Side-chain swaps in a minibinder for YtrA

The target is the HTH-type transcriptional repressor YtrA from Bacillota.

Target sequence: MLDFSSLILNNKDPVYIQIAGFVKRKILLRQAQTGTELPSRRELAAVLNINPNTAQKAYKLMEDEGFIVTNTNVGSMVYVDAPIYSKIEAELTEAMVNEFVSAAKEVNLSFKKVIQMLTDKWDSD

Starting binder, a 67-residue minibinder: SSEEEREKEEKLREAKRRAKFLIRRAQRAADSGEATEEEEDRMLREIAAVLAKIFWLKAQLEELRQQ

Folding the sequences together gives this model.
């Protein structure tokens, strides 16, 4: 069963988005795979100290995105084939790229400054 | 498996080489001052994508080695 105890929620993003992102990262890191069970919405809500309706919204989102399947008698589990794995990788990579560029702009780092910092770090290895 | 680990190690080496190439090319562009803002954004995003790939490959290798 997928363990959510290591998920640290922030105040910037909707909670259900953060839950879905956590599951995507576990899939990409091969820490979750087809057949990995998810806790019930009530169990997840208890672990994360959130409203069960928020947990349900996260499960609905993940089902809609196609990497979770739910049977009303059995519960929810990860279901990922190669195309879905590739989509998750591309999505998480794009998110990291956007966060990096956005963070540099927020602190007014110029292109020249960013590249100089990367050059200095890369050559020191 | 040992084969999967070796394949990811090779992909990691390739990603590191590409990162070095892209960073040096971007440094030359920064030094010349001739790149447009659009070209600079594209270069930065391309570098960030390779760094993200390196991050994922390292994490996947760490997971494989903990078997």

Every structure and every effect of a sequence change described here is inferred from computer predictions, and none is measured.

The first candidate carries A52V, and its affinity for the target is predicted to rise. In the binder's second helix, Ala52 touches only the target's Met96, while valine reaches Thr93 as well. Its extra methyl groups probably fill a little unused space against this target helix. The candidate becomes the incumbent, the best design so far and the base for the next swap.

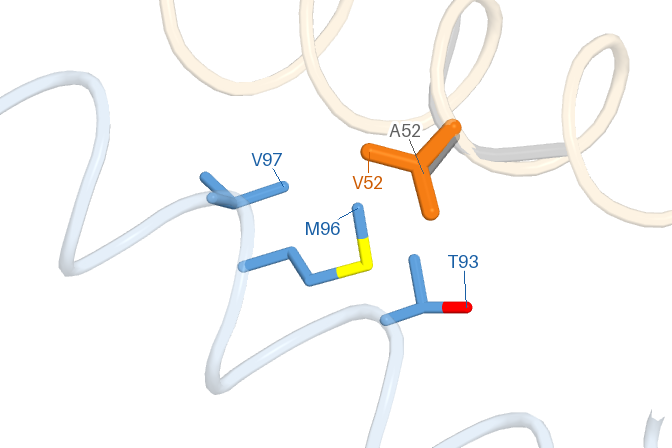
A52V beside the target's Thr93, Met96 and Val97, with the old side chain in gray, the new one in orange and target residues in blue. The close-ups each come from a single predicted structure, whose polar contacts are dashed; a bond that most other predictions lack is treated as absent in the text.

For W56F, the prediction is essentially unaltered binding. Trp56, in the second helix, lies against the target's Leu28, Leu29 and Met96 and hydrogen-bonds to Thr93. Phenylalanine cannot make that bond and loses Leu29, but it keeps Leu28 and Met96 and rests against Glu89, Leu92 and Thr93. The new packing may offset the losses. The incumbent keeps tryptophan.

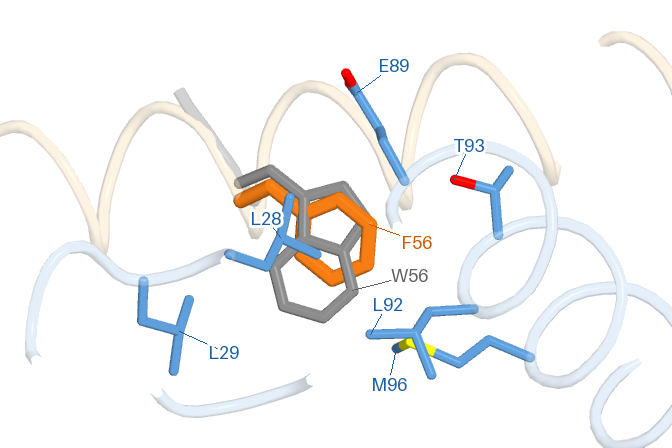
W56F among the target's Leu28, Leu29, Glu89, Leu92, Thr93 and Met96.

The swap I23L is expected to strengthen the complex. Ile23, in the first helix, touches the target's Leu118, Thr119 and Trp122, whereas leucine touches only Trp122. The binder's Ala26 also loses contact with Phe111, and its Gln27 loses a hydrogen bond to Thr119. These contacts do not explain the gain, although leucine generally suits a helix better than isoleucine, which branches close to the backbone. Leu23 joins the incumbent.

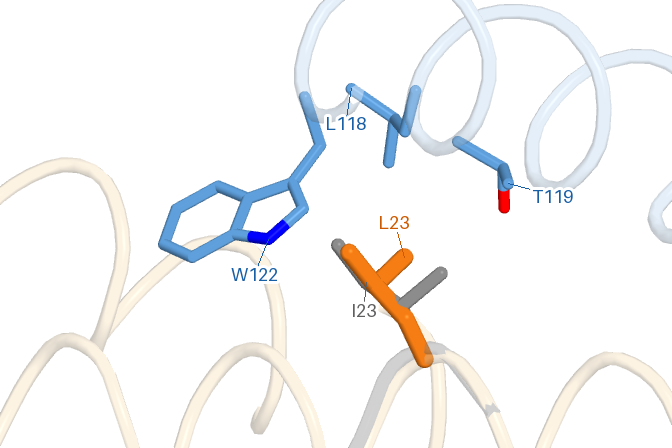
I23L with the target's Leu118, Thr119 and Trp122.

R45L greatly weakens predicted binding. Arg45, in the second helix, lays its long chain across the target's Val97 and Val101 and hydrogen-bonds to Asn98, though its positive charge sits near Lys105. Leucine removes that charge conflict but retains only the Val101 contact. Arginine's reach and polar tip seem to be worth much more than the repulsion costs, and it stays.

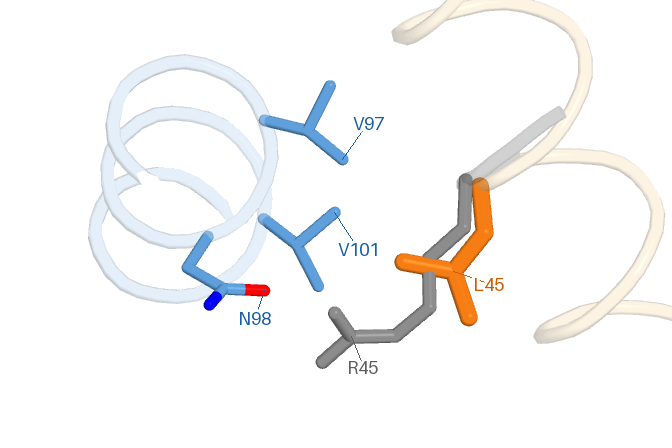
R45L facing the target's Val97, Asn98 and Val101.

With A26S, the takeaway is that modelled binding holds steady. Ala26, in the first helix, touches the target's Ile115, and serine touches Phe111 too. A small hydroxyl appears to fit here, but it has little to offer these nonpolar neighbors. The incumbent is unchanged.

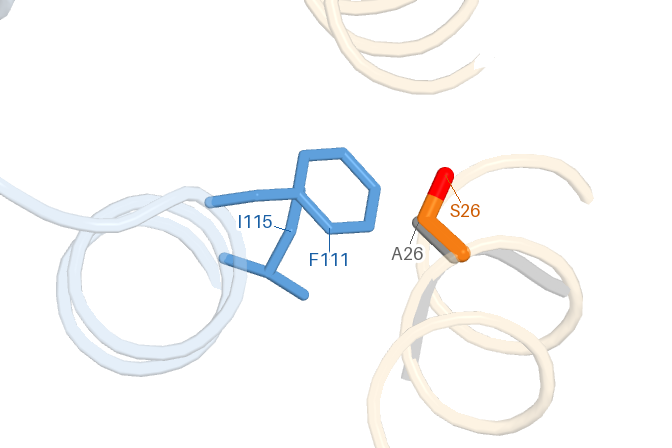
A26S next to the target's Phe111 and Ile115.

Should the binder carry L44F, its predicted affinity falls sharply. Leu44, in the second helix, sits in a hydrophobic patch formed by the target's Phe100, Val101 and Val114. Phenylalanine keeps these partners and adds Phe111, but the binder's Ala48 loses contact with Phe100. The rigid ring may be too bulky to let the surrounding helix settle. Leucine stays.

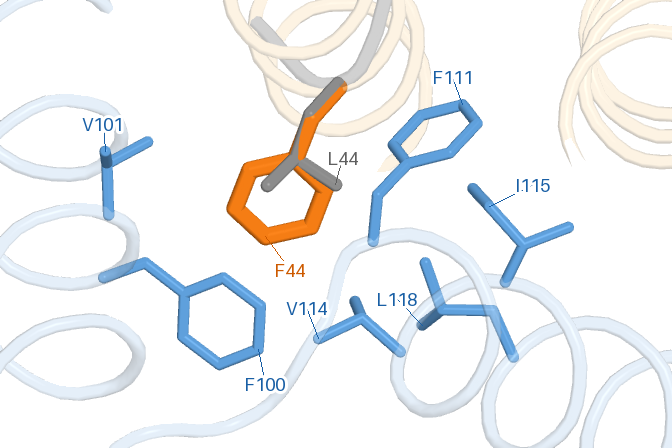
L44F among the target's Phe100, Val101, Phe111 and Val114.

For L44W, the model gives severely impaired binding. Tryptophan keeps leucine's partners and extends to the target's Ala104 and Phe111. Both aromatic replacements thus touch more of the target and fare much worse, which suggests that shape matters more here than sheer hydrophobic surface. The incumbent retains Leu44.

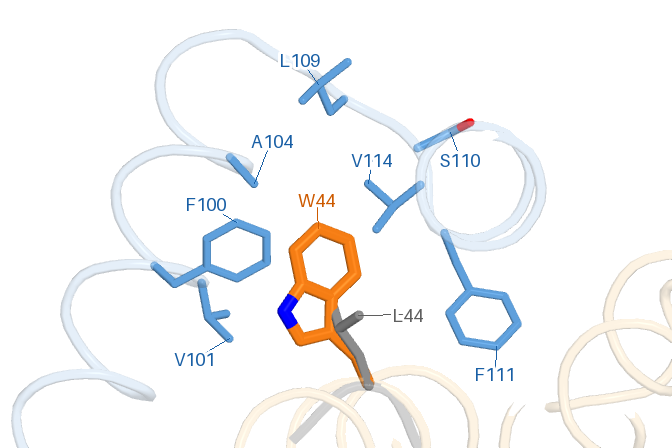
L44W with the target's Phe100, Val101, Ala104, Phe111 and Val114.

A29K is expected to leave the complex about as strong as before. Ala29, in the first helix, only grazes the target's Phe111, and lysine makes no lasting contact with the target. The position probably lies at the rim of the interface, where a flexible charged chain can turn toward solvent. The swap is not kept.

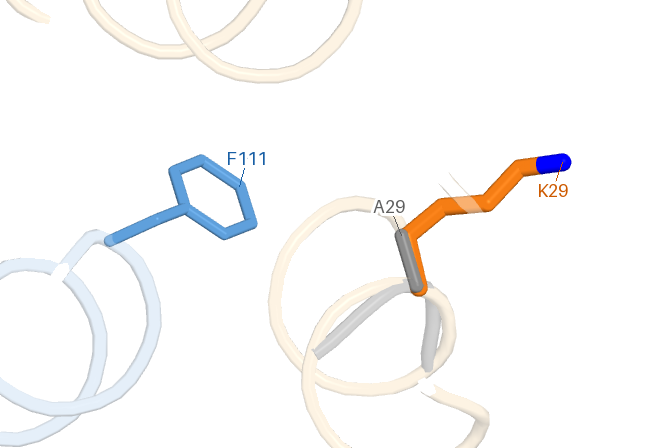
A29K near the target's Phe111.

E4D leaves predicted binding much the same. Glu4, near the start of the first helix, forms a salt bridge with Arg30 in a target loop. Aspartate has the same charge but is one carbon shorter, and it finds no stable partner on the target. The bridge seems to contribute little, as is common for exposed ion pairs. Glutamate remains.

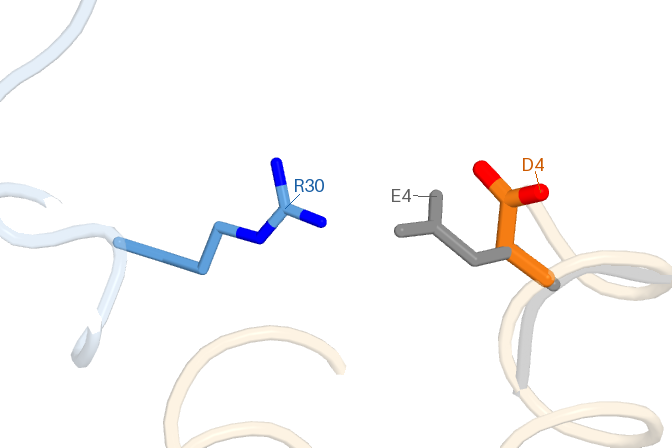
E4D and the target's Arg30.

The result for L51F is that computed binding holds steady. Leucine and phenylalanine both rest against the target's Leu118 and Trp122 from the binder's second helix. Unlike position 44, this site apparently accommodates a ring, though the ring reaches no new partner. The incumbent keeps Leu51.

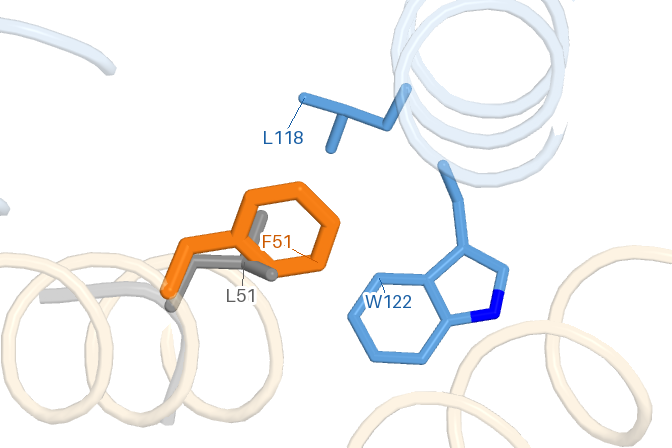
L51F against the target's Leu118 and Trp122.

If the binder carries K20D, its affinity is predicted to rise. Lys20, in the first helix, merely brushes the target's Trp122. Aspartate sits against that residue and hydrogen-bonds to it, as a carboxylate can with the NH of a tryptophan ring. The binder's Arg24, one turn along, also gains a salt bridge to the target's Asp123. Either link, or both, could account for the improvement. Asp20 enters the incumbent alongside Leu23 and Val52.

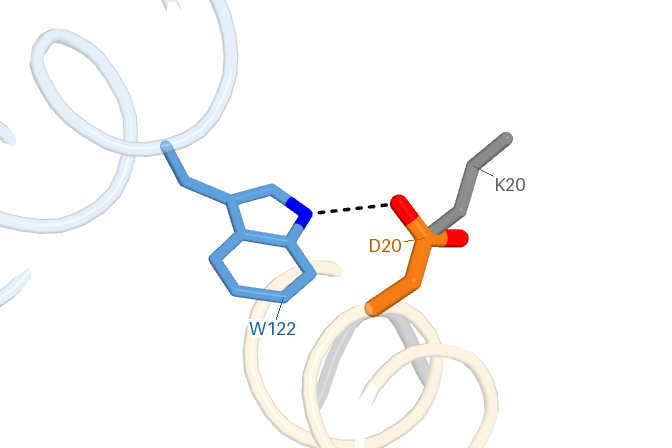
K20D beside the target's Trp122.

For L23I, which restores the starting residue, the prediction is impaired binding. In the current incumbent, Leu23 touches the target's Leu118 and Trp122. Isoleucine trades Leu118 for Thr119, and the binder's Leu51 loses Leu118 as well. Leucine has now come out ahead both with and without Asp20. Since the contacts differ between those comparisons, a general advantage in shape or helix preference is likelier than any single contact. Leu23 stays.

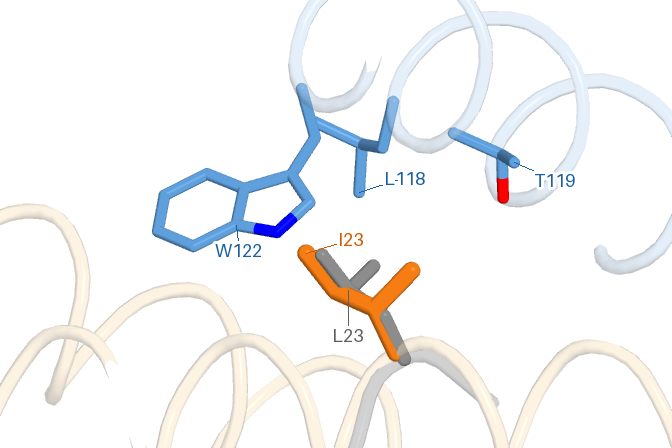
L23I with the target's Leu118, Thr119 and Trp122.

Q60R is expected to weaken the complex. Gln60, late in the second helix, hydrogen-bonds to the target's Tyr85 and to the backbone of Leu28 while resting against Arg30. Arginine still touches Arg30, but it loses both bonds and brings two positive charges together. A neutral amide, able to donate and accept hydrogen bonds, appears better matched to this spot, and the incumbent keeps it.

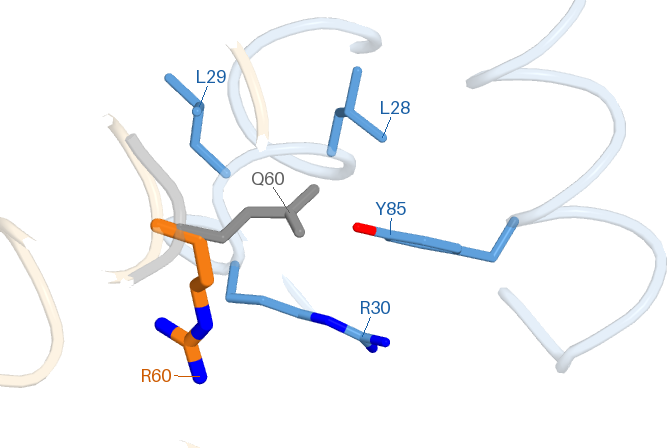
Q60R near the target's Leu28, Arg30 and Tyr85.

A48L leaves predicted binding essentially unchanged. Ala48, in the second helix, touches the target's Val97, and leucine adds Phe100. However, the binder's Leu44, one turn away, loses Phe100 and Val101. The two leucines seem to compete for the same surface, so packing is redistributed without a net gain. Alanine remains.

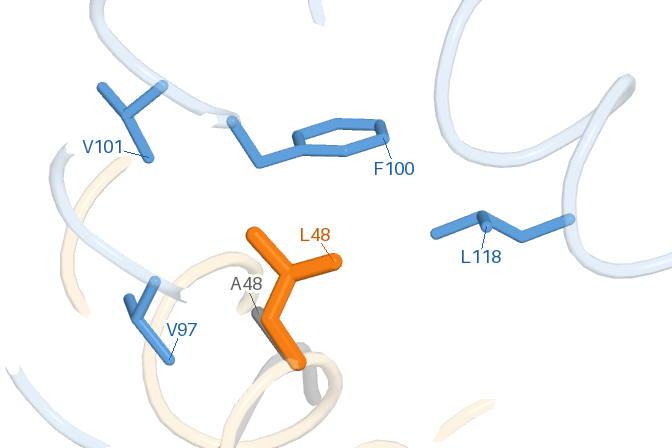
A48L facing the target's Val97, Phe100 and Val101.

With D20F, modelled binding deteriorates. Phenylalanine still lies against the target's Trp122, but it cannot make aspartate's hydrogen bond, and the bridge from the binder's Arg24 to Asp123 disappears. Lysine and phenylalanine both lack this pair of polar links and both trail aspartate, supporting the idea that the links matter more than simply covering the tryptophan. Asp20 stays.

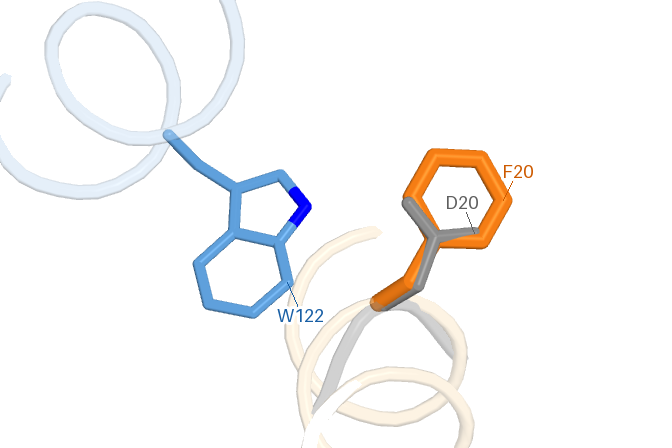
D20F beside the target's Trp122.

Should the binder carry E63T, its affinity is expected to hold steady. Glu63, near the end of the second helix, rests against the target's Arg30. Threonine keeps that contact and adds a hydrogen bond to the backbone of Leu29. The bond may be too exposed to help, or may just offset the loss of a negative charge near arginine. The swap is not carried forward.

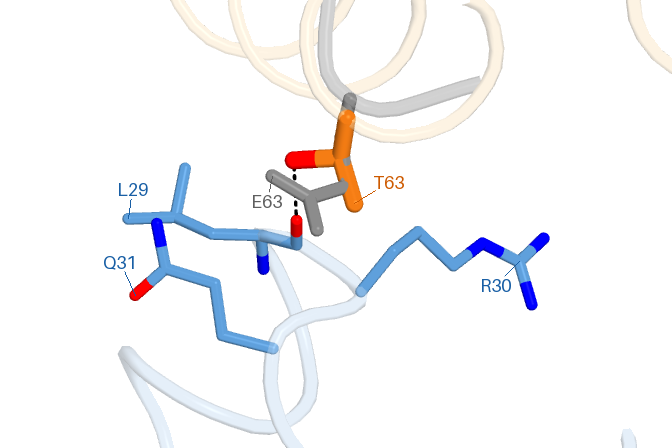
E63T with the target's Leu29, Arg30 and Gln31.

W56F returns, now in a binder with Leu23 and Asp20, and the prediction is roughly unaltered binding. Phenylalanine keeps the target's Leu28 and Met96, loses Leu29 and Leu92, and touches Thr93 without hydrogen-bonding to it. Both tests suggest that an aromatic ring against Leu28 and Met96 suffices without the bond. The incumbent keeps Trp56.

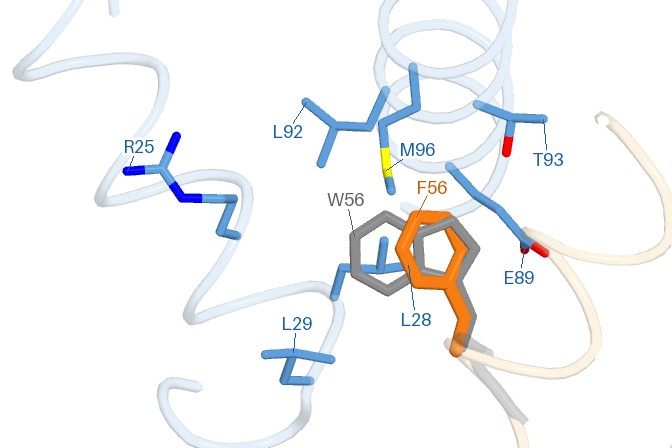
W56F among the target's Leu28, Leu29, Leu92, Thr93 and Met96.

I54L is expected to make little difference to the complex. Either isomer touches the target's Trp122 from the second helix, and the accompanying loss of contact between the binder's Gln60 and the target's Arg30 has no evident cost. This position seems less sensitive to branching than position 23. Isoleucine remains.

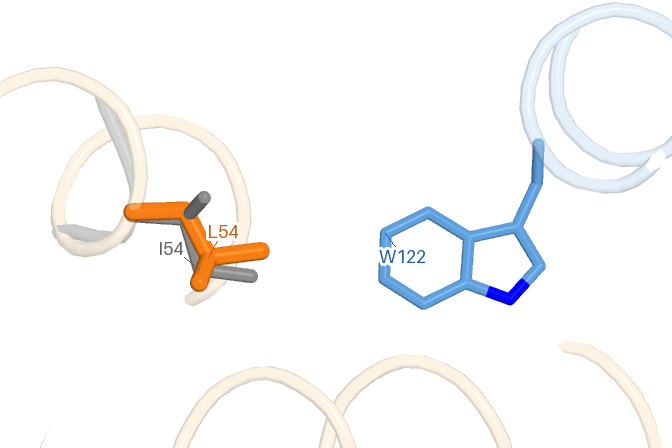
I54L against the target's Trp122.

K8I leaves predicted binding about where it was. At this early position in the first helix, lysine and isoleucine alike only skim the target's Arg30. Removing the positive charge brings no apparent benefit, probably because the site is peripheral, and the binder's Trp56 loses its contact with Leu92. The incumbent stands.

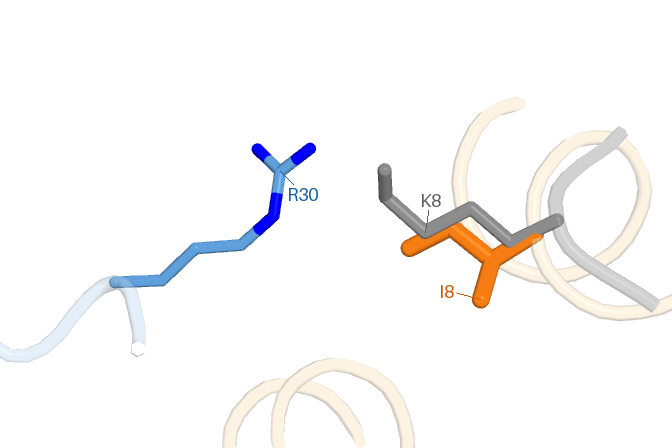
K8I near the target's Arg30.

The best design overall carries K20D, I23L and A52V, and it is predicted to bind much better than the starting design, with a confidently modelled interface.

Final sequence: SSEEEREKEEKLREAKRRADFLLRRAQRAADSGEATEEEEDRMLREIAAVLVKIFWLKAQLEELRQQ

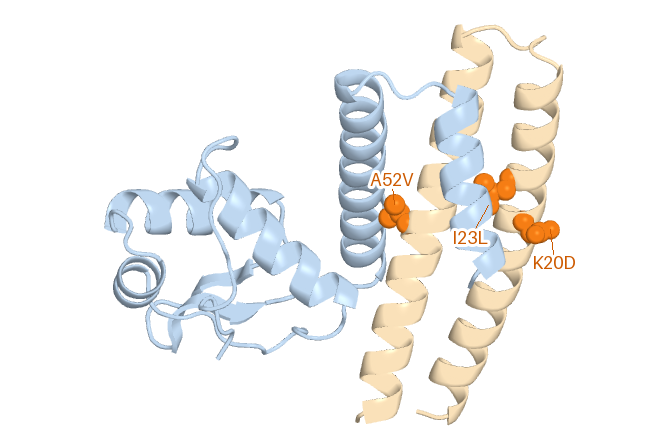
The final complex, with the target in pale blue, the binder in pale orange and the side chains that differ from the start as orange spheres.

Against YtrA, the predictions favor a hydrophobic core of well-fitted side chains. Binder position 44 does best with leucine against the target's Phe100, Val101, Phe111 and Val114. Position 23 prefers leucine to isoleucine beside Leu118 and Trp122, and position 52 prefers valine to alanine against Thr93 and Met96. At position 56, either tryptophan or phenylalanine serves against Leu28 and Met96.

Around that core, the predictions favor particular polar residues: aspartate at binder position 20 for the target's Trp122, accompanied by Arg24 pairing with Asp123; arginine at 45, spanning Val97 and Val101 and bonding to Asn98; and glutamine at 60 for Tyr85 and the Leu28 backbone. They argue most strongly against an aromatic ring at 44 or leucine at 45, and also against arginine at 60 and lysine or phenylalanine at 20. Binder positions 4, 8, 26, 29, 48, 51, 54 and 63 tolerate the swaps tried without gaining from them. An added contact alone is a poor guide to predicted binding here, so judge each side chain by how it fits and what it displaces.